# Minibinder substitutions against an Acetobacteraceae DUF4142 protein

The target is a DUF4142 domain-containing protein from Acetobacteraceae, and the sequence used may cover only one domain of it.

Target sequence: MRKSFPLVAALSAILSLPALAQSGPDQPASAQPGTGRQEQSTQMSGTAGHRGSEVLSAPKFVELAASHAIFQTEAAKLALERSRDDAQRNFAQAVLAAHAQDMEKLRKNAPQGAKVPQEMSEQHRTWITQLRDAQGGNFQALYTQQQSQAPLIAVDLFRNYAQVGDNEELKRWAAAHLPVLQAHLSKARALKG

Starting binder, a 90-residue minibinder: MDPEDLRYAEAMGRLMDEAQRVYEELADRADRLVPRVSDPDLRRRLARARQAFRGFLLRGPSRSPDGERELRRLVAAFEAAIAEIEAALR

The predicted pose of the binder on its target:
């Protein structure tokens, strides 16, 4: 059954405030329209020279994966503090356990010189602030909504990198970690009902 | 809550629900196709489209009508990348 309480959806929509992320991290077309860009398929046929910098690169994957792991850890700690729902608390405990080694594994498998961020992204930080500010039953609803979105994004990120990433060690780790993320997505959806 | 804010929030919620559904459908189609294609350019174009769509899912949509337009562009790009692979496998 679809969510019947629009206020929960409103809280999720606030995460997407246009001023916050509208075009900042995006690559505005105006920043890239050099004369050669319209022939990118032709120039991309020489794949050896271009694949790492224009597609999901190891540094970008590490950035996004680290942000996910940090977010999930912090959100799960809040749920263990604040949720009165035993199913949510059990889910949060499993998430903490599953992500306990992620930062170390990212550091171990990241290519030499790639920095593993120690802080979550601005978008994830906004999600945490919303959880901290939520009152009463709104916390439980918001945690459920975020957990329907965050694992979906992570599953796709890890699957995509495992398929087309540019670093073999990191691809192997992404593939090995993918079932954990898929289990989280499935369990999160079961919480939603 | 202001009634105008509530209507905005409901519209954004519906848009995100639709985005998640369409994304999962396209990703499932792509996952079945990618192992069958060896052309690295096709695989990279698909990966780029998926990455842009993931960014949208995380950030959430801009205010209407920009959010709806953005979702349509992302869907079209993902479908186009899939269609290129389907054509190559024919």
């Amino acid at each position: 059954m679809r969510k019947s309480f629009p206020l929960v959806a409103a809280l999720s929509a606030i995460l997407s405030l246009p001023a916050l992320a509208q075009s900042g991290p995006d690559q505005p077309a105006s920043a890239q329209p050099g004369t050669g860009r319209q022939e990118q398929s032709t120039q991309m046929s020489g794949t050896a020279g271009h694949r790492g910098s224009e597609v999901l690169s190891a540094p970008k994957f590490v950035e996004l994966a680290a942000s996910h792991a940090i977010f999930q850890t912090e959100a799960a700690k809040l749920a263990l503090e604040r949720s009165r729902d035993d199913a949510q608390r059990n889910f949060a405990q499993a998430v903490l356990a599953a992500h306990a080694q992620d930062m170390e594994k990212l550091r171990k498998n990241a290519p030499q010189g790639a920095k593993v961020p120690q802080e979550m992204s601005e978008q994830h930080r906004t999600w945490i602030t919303q959880l901290r500010d939520a009152q009463g039953g709104n916390f439980q609803a918001l945690y459920t909504q975020q957990q329907s979105q965050a694992p979906l994004i992570a599953v796709d990120l890890f699957r995509n990198y495992a398929q087309v990433g540019d670093n073999e060690e990191l691809k192997r780790w992404a593939a090995a970690h993918l079932p954990v993320l898929q289990a989280h997505l499935s369990k999160a959806r079961a919480l939603k009902g | 809550m202001d009634p105008e804010d509530l209507r905005y929030a409901e519209a954004m919620g519906r848009l995100m629900d639709e985005a998640q559904r369409v994304y999962e459908e396209l990703a499932d189609r792509a996952d079945r196709l990618v192992p069958r294609v060896s052309d690295p350019d096709l695989r990279r174009r698909l990966a780029r489209a998926r990455q842009a769509f993931r960014g949208f899912l995380l950030r959430g949509p801009s205010r209407s009508p920009d959010g709806e337009r953005e979702l349509r562009r992302l869907v079209a790009a993902f479908e186009a990348a899939i269609a290129e692979i389907e054509a190559a496998l024919r």

The site is mainly helical. On the target, it runs from nonpolar L152 and I153 past charged D156 and R159 to Q163 and V164, with W127, R189 and a loop around V55 on its flanks. The binder presents its first two helices to this surface.

All structures and outcomes here come from computation, and none has been measured. Each design is compared with the baseline, the best binder up to that point.

## A27K

Binder A27, in helix 1, only grazes target D156. With lysine here, the design ranks far worse, and the model cannot place it reliably. Lysine might have paired with D156, but it probably crowds the spot or is repelled by nearby target R159.

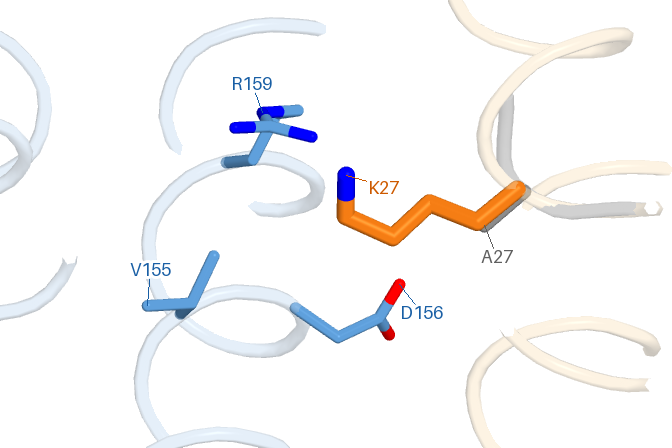
A27K overlaid on the baseline pose near target V155, D156 and R159, with the old side chain gray, the new one orange and target residues blue. Only one of the repeated predictions is pictured each time, with dashes for its possible hydrogen bonds; some don't hold up in repeat predictions, and the text doesn't count them.

## A9I/M12Q/Q51F

In binder helix 1, A9 and M12 rest on target A10 and A13, while Q51 in helix 2 brushes the target's V55 and L56. The design ranks level with the baseline and is not kept. Binder F51 lies against target V55 and K60, but I9 has no lasting partner and Q12 only skims target S16. The pose moves, and binder E10 leaves target P6. The changes may offset one another or each matter little.

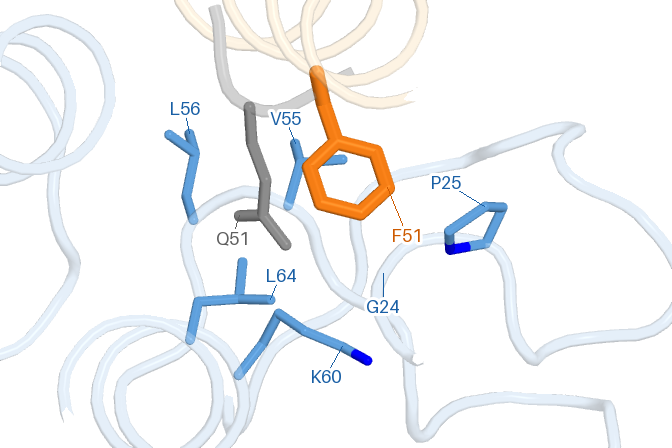
Q51F with target V55, L56, K60 and L64.

## E10Q/R45M/R50K

Binder E10, in helix 1, touches target P6. In helix 2, R45 has no regular partner and R50 forms a salt bridge with target D156. Together the substitutions are a predicted loss, with no dependable pose. Lysine keeps the charge but lacks arginine's reach and broad hydrogen-bonding head, which could matter at D156, although the other changes may contribute.

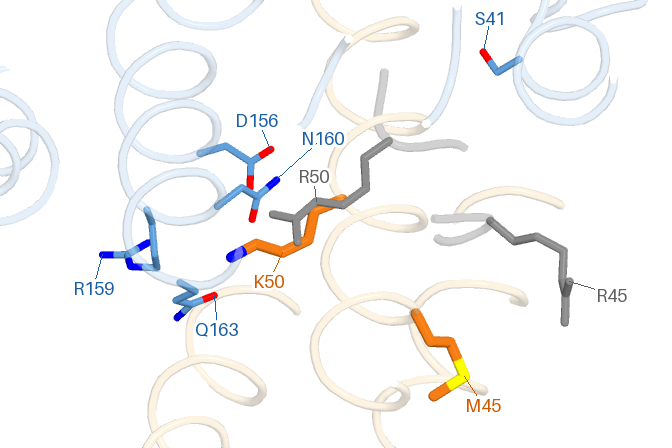
R50K and R45M with target D156, R159, N160 and Q163.

## V34L

Binder V34, late in helix 1, sits against target Q163. Leucine leaves predicted binding about where it was, so the baseline stands. L34 meets target V164 instead, in a shifted pose that separates binder E10 from target P6. This edge of the site seems to accept either aliphatic side chain.

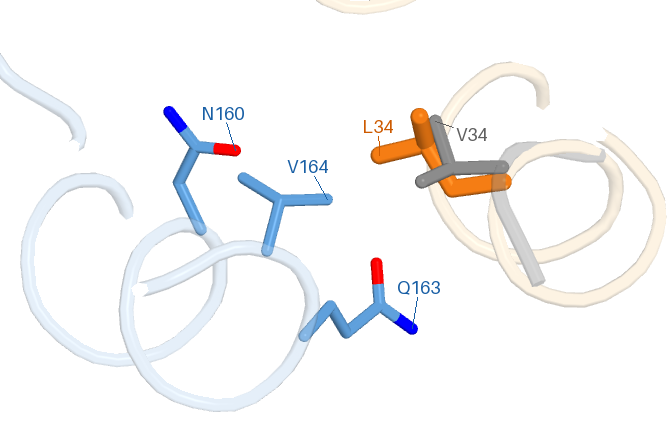
V34L near target N160, Q163 and V164, with the old binder overlaid on the new pose.

## Y23D

In helix 1, binder Y23 lies against target D156 and hydrogen-bonds to it. Aspartate is predicted to destabilize the complex severely, and no clear binding arrangement emerges. The likely cost is twofold: the ring and its hydroxyl disappear, and a negative charge now faces an acidic target residue.

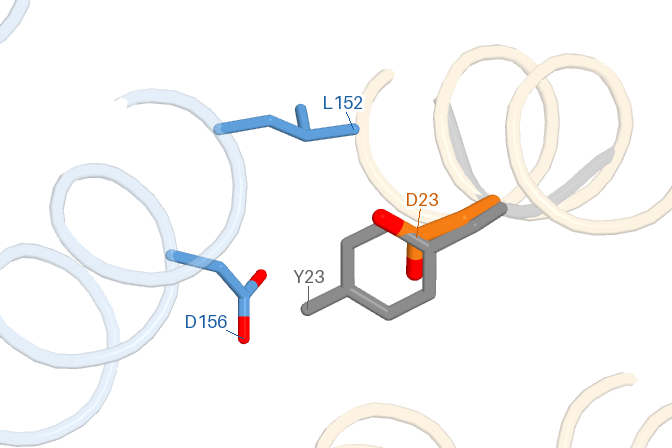
Y23D overlaid on the baseline pose beside target L152 and D156.

## E10V

This substitution in binder helix 1 replaces the glutamate that touches target P6. The ranking is essentially unchanged, and E10 stays. The pose adjusts and V10 makes no persistent contact, suggesting that this link to the target's N-terminal stretch is dispensable.

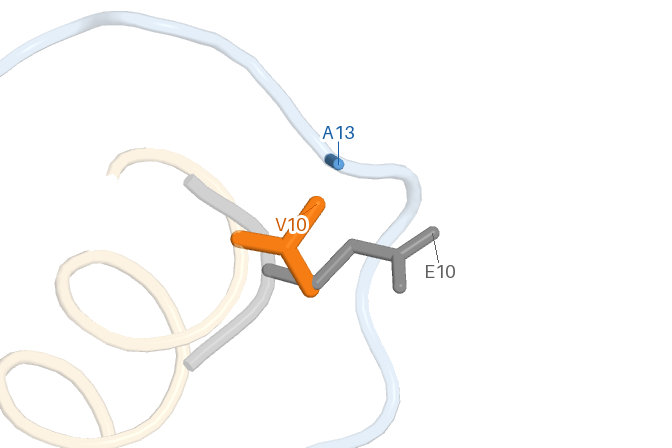
E10V near target A13, with the old binder overlaid on the new pose.

## Q20H/D41E/R45Q

Binder Q20, in helix 1, leans on target L152, while D41 and R45 in helix 2 have no consistent target partners. By the model, this design is less likely to bind, and its placement is uncertain. A rigid histidine ring may fit L152 less well than flexible glutamine, but that effect cannot be separated from the helix 2 changes.

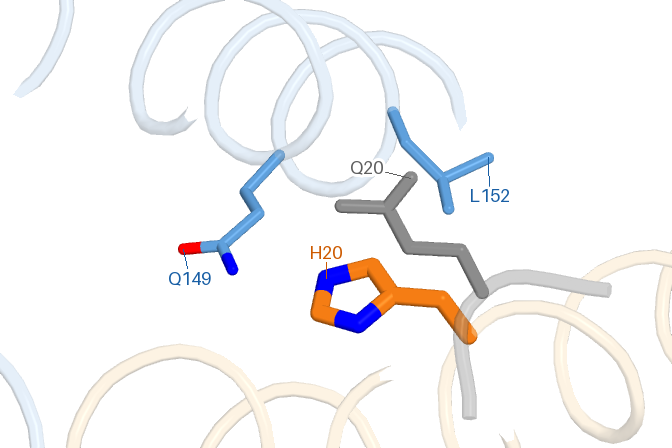
Q20H with target Q149 and L152.

## D31W/A47H/L57W

Binder D31, in helix 1, forms a salt bridge with target R159. In helix 2, A47 and L57 contact target V164 and I153, respectively. The combination ranks worse and yields no trustworthy pose. Every replacement is bulkier, so crowding is plausible, as is a cost from losing the salt bridge.

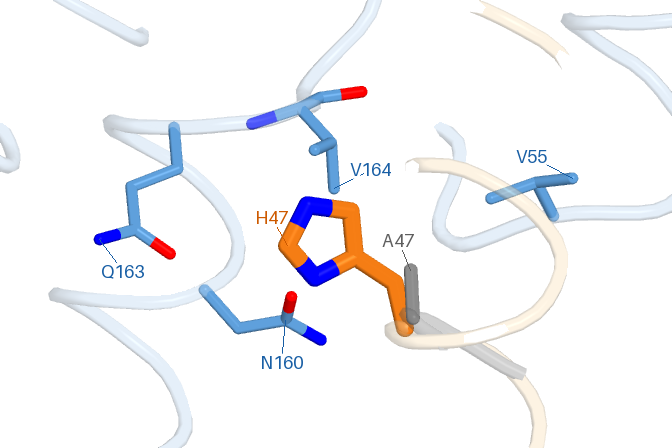
A47H overlaid on the baseline pose among target V55, N160, Q163 and V164.

## A9S/D41S/R54F

Binder A9 touches target A10, and D41 has no stable partner. Binder R54, in helix 2, stretches across target I153, D156 and L157 and pairs with the D156 carboxylate. The result is a large predicted loss, leaving the pose unresolved. R54F is the main suspect, since phenylalanine could cover the nonpolar residues but cannot balance the charge. It is not tested alone, however.

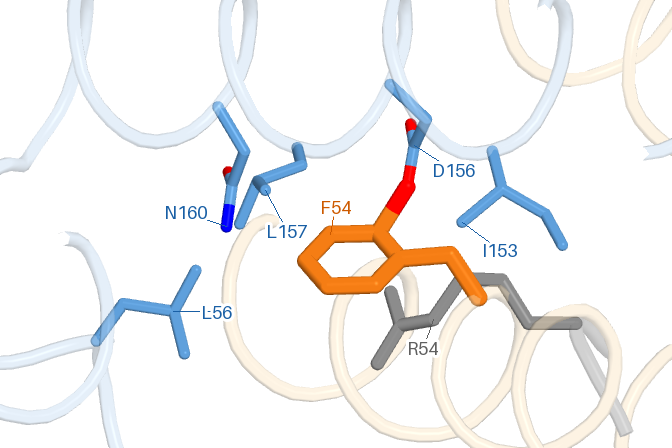
R54F with target L56, I153, D156, L157 and N160.

## R59M

Binder R59, at the end of helix 2, makes only glancing contact with target S16 and Q123. Methionine makes the design much less likely to bind, by the model, which finds no convincing placement. Such faint contacts do not explain a loss this large.

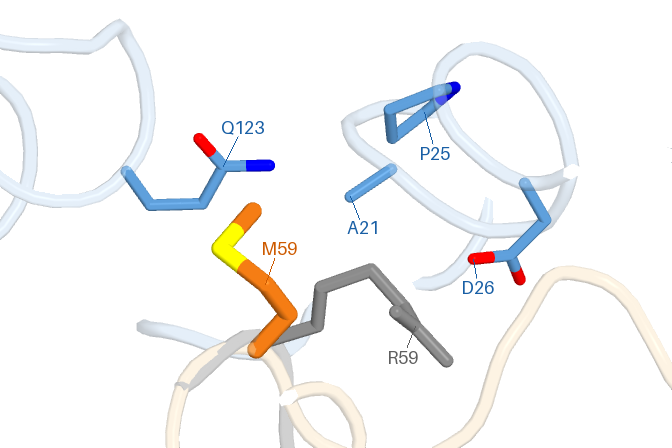
R59M overlaid on the baseline pose near target A21, P25, D26 and Q123.

## M12R/E24K/R59M

Here R59M joins two helix 1 substitutions. Binder M12 contacts target A13, while binder E24 rests on target L152 and forms a salt bridge with target R189. The design falls far below the baseline in rank and has no reliable pose. E24K would set a positive charge against R189, but R59M already causes a large predicted loss alone, so the cost of that reversal is unknown.

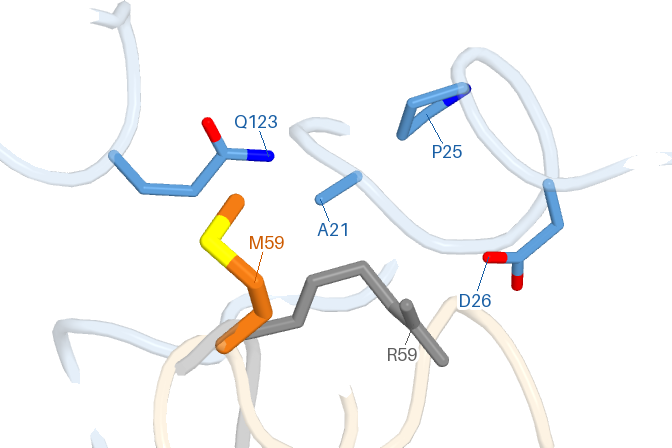
R59M from this combination, overlaid on the baseline pose near target A21, P25, D26 and Q123.

## R44E

Binder R44, early in helix 2, lies against V55 in the target's loop. Reversing its charge is predicted to stabilize the complex substantially, and this design becomes the baseline. The pose shifts so that E44 meets target S53, binder R48 takes up the V55 contact, and binder E10 leaves target P6. Glutamate may ease repulsion along this arginine-rich helix and let it settle against the loop, though the contacts do not establish that.

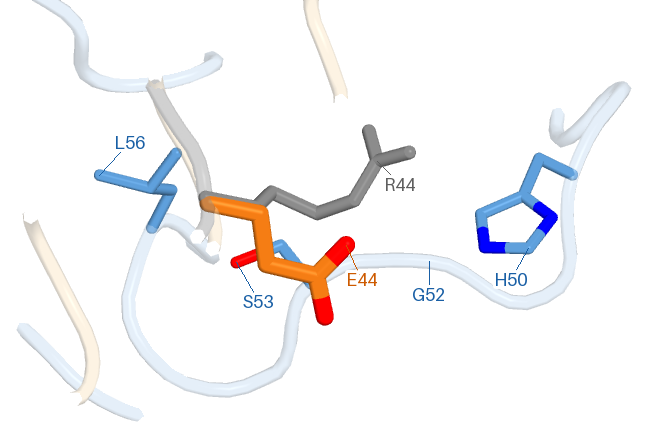
R44E near target H50, G52, S53 and L56, with the old binder overlaid on the new pose.

## R50N

In the new baseline, binder R50 pairs with target D156 and also lies against target N160, forming a hydrogen bond. Asparagine brings a steep predicted loss, and the binder's position becomes uncertain. The short, neutral amide cannot form the salt bridge and probably cannot span D156 and N160.

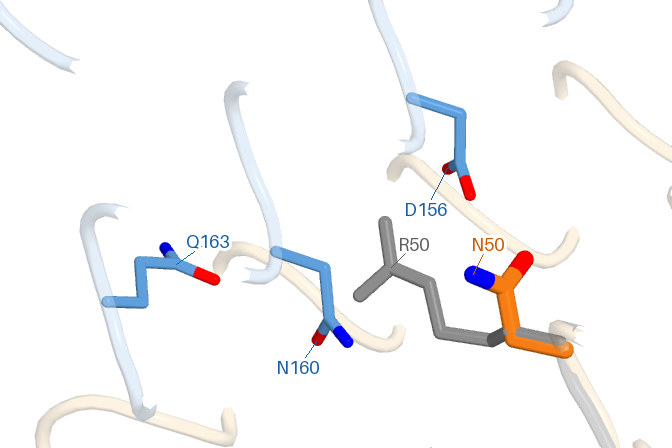
R50N overlaid on the baseline pose near target D156, N160 and Q163.

## M16N/A27T/D31Q

All of these lie in binder helix 1. M16 grazes target Q149 and A27 grazes target D156, while D31 has a salt bridge with target R159 and a backbone hydrogen bond with target Q163. The design is a predicted gain and replaces the baseline, retaining R44E.

Binder T27 now sits on target D156 and hydrogen-bonds to R159. Q31 gives up the salt bridge but stays against R159 and keeps the bond with Q163, while N16 only brushes target Q145. As the pose shifts, binder D28 takes over the pairing with R159, and binder Q20 gains a hydrogen bond to target S148 and contact with Q149. Binder R54 loses its packing against D156 but keeps the salt bridge. The richer polar network is a plausible cause, although no single substitution can be credited.

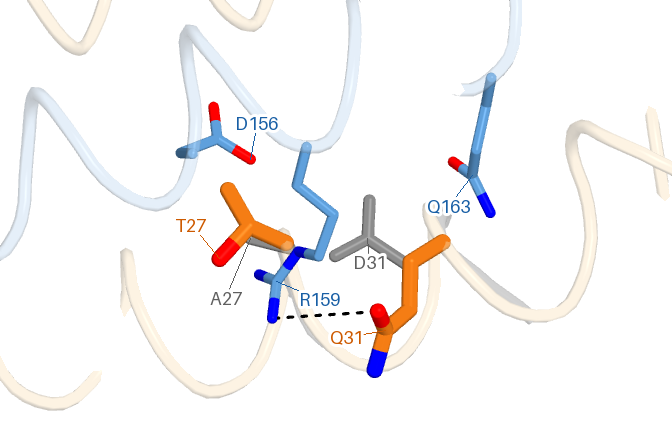
D31Q and A27T with target D156, R159 and Q163, with the old binder overlaid on the new pose.

## G60L

Binder G60, in the loop after helix 2, has no lasting target contact. Leucine gives neither a predicted gain nor a loss and is not adopted. It just reaches target Q149. In the altered pose, binder T27 and Q31 add hydrogen bonds with target R159 and Q163, but binder R54 loses its salt bridge to target D156. These changes may cancel out.

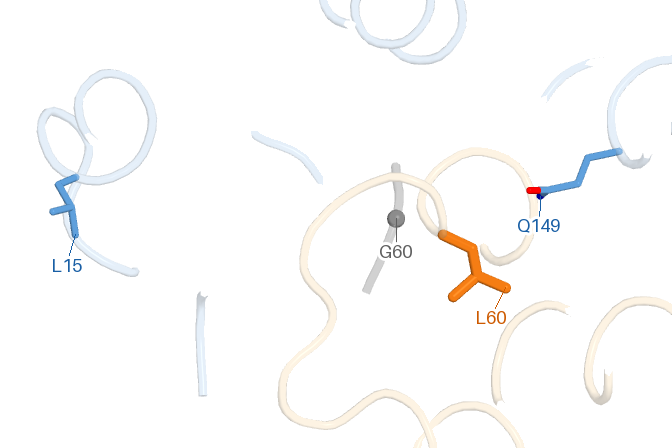
G60L with target L15 and Q149.

## Y8N

Binder Y8, early in helix 1, does not engage the target consistently. With asparagine the design ranks about the same, and the baseline is retained. N8 also lacks a partner, which probably explains the tolerance. A shift in pose lets binder E44 hydrogen-bond to target S53 and separates binder R50 from like-charged target R159, with no net predicted benefit.

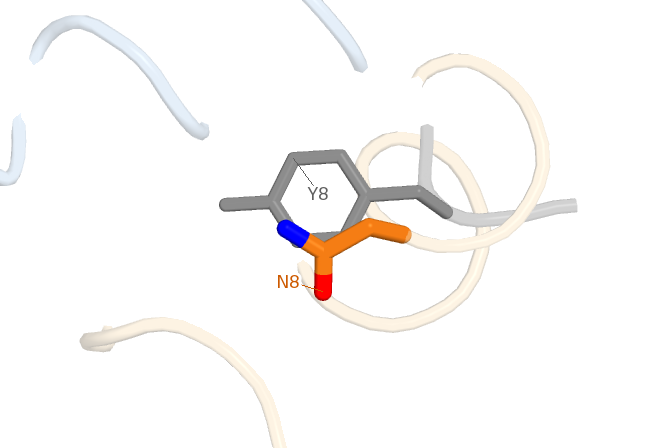
Y8N with the old binder overlaid on the new pose and no target residue near enough to draw.

## E24D

Binder E24 still rests on target L152 and pairs with target R189. Shortening it to aspartate is predicted to destabilize the complex sharply, and no well-defined pose remains. Since the charge is preserved, length probably matters: glutamate's extra methylene can cover L152 and carry the carboxylate to R189.

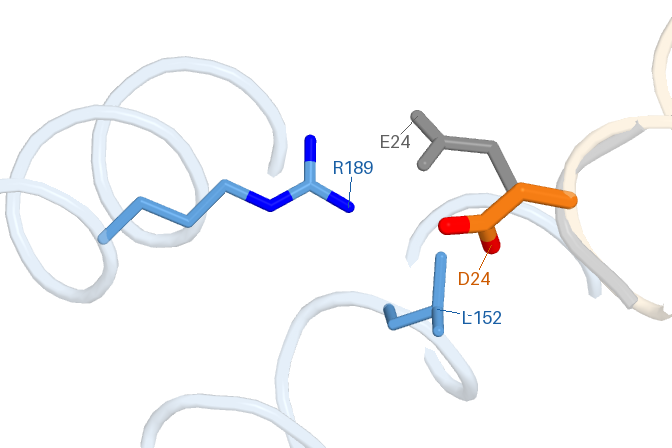
E24D overlaid on the baseline pose beside target L152 and R189.

## A9K/R50F/L57P

Binder A9 now has no regular partner. Binder R50 bonds to target D156 and N160, close to R159, while binder L57 contacts target I153 and has a backbone hydrogen bond with target Q149. This design is far less likely to bind, by the model, and cannot be placed with confidence. Phenylalanine removes the polar bonds at position 50, as in part R50N does, and proline may distort helix 2. Their individual costs are unknown.

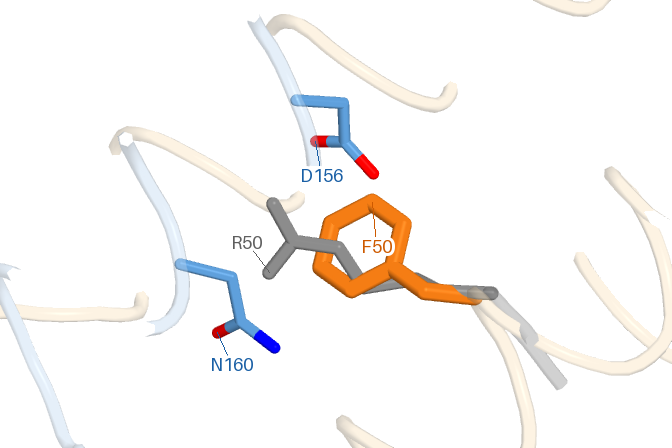
R50F overlaid on the baseline pose near target D156 and N160.

## The resulting binder

The best design overall carries M16N/A27T/D31Q/R44E. It ranks far better than the starting binder, and its interface is modelled with confidence.

Final sequence: MDPEDLRYAEAMGRLNDEAQRVYEELTDRAQRLVPRVSDPDLRERLARARQAFRGFLLRGPSRSPDGERELRRLVAAFEAAIAEIEAALR

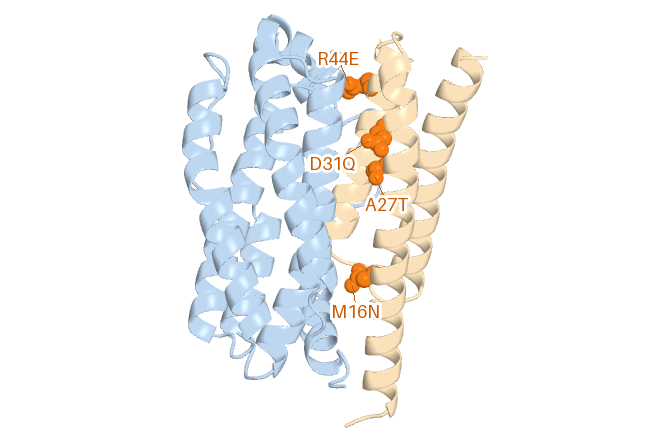
The whole final complex, with the target pale blue, the binder pale orange and side chains that differ from the start as orange spheres.

## What the target wants from a binder

The predictions favor a polar network around target D156, supplied by tyrosine at binder position 23 and arginines at 50 and 54. They also favor a full-length glutamate at binder position 24 to reach target L152 and R189. Single substitutions support Y23, E24 and R50, while the case for R54 rests on its contacts and a combined change.

Beside target R159, the favored arrangement has small, polar T27 with D28 and Q31 on the binder, supported only as a group. Binder Q20 meets target S148, Q149 and L152. Nonpolar cover comes from binder L57 and L58 over target I153, with L58 also reaching W127, and from binder V34 at target V164, where leucine does about as well. Facing the target's loop, glutamate is strongly preferred to arginine at binder position 44.

The predictions argue against aspartate at binder positions 23 and 24, lysine at 27 and asparagine at 50, and against methionine at 59 for reasons that remain unclear. Bulky replacements across the interface also fare poorly in combination. Binder positions 8, 10 and 60 tolerate the single substitutions tried, but offer no predicted gain.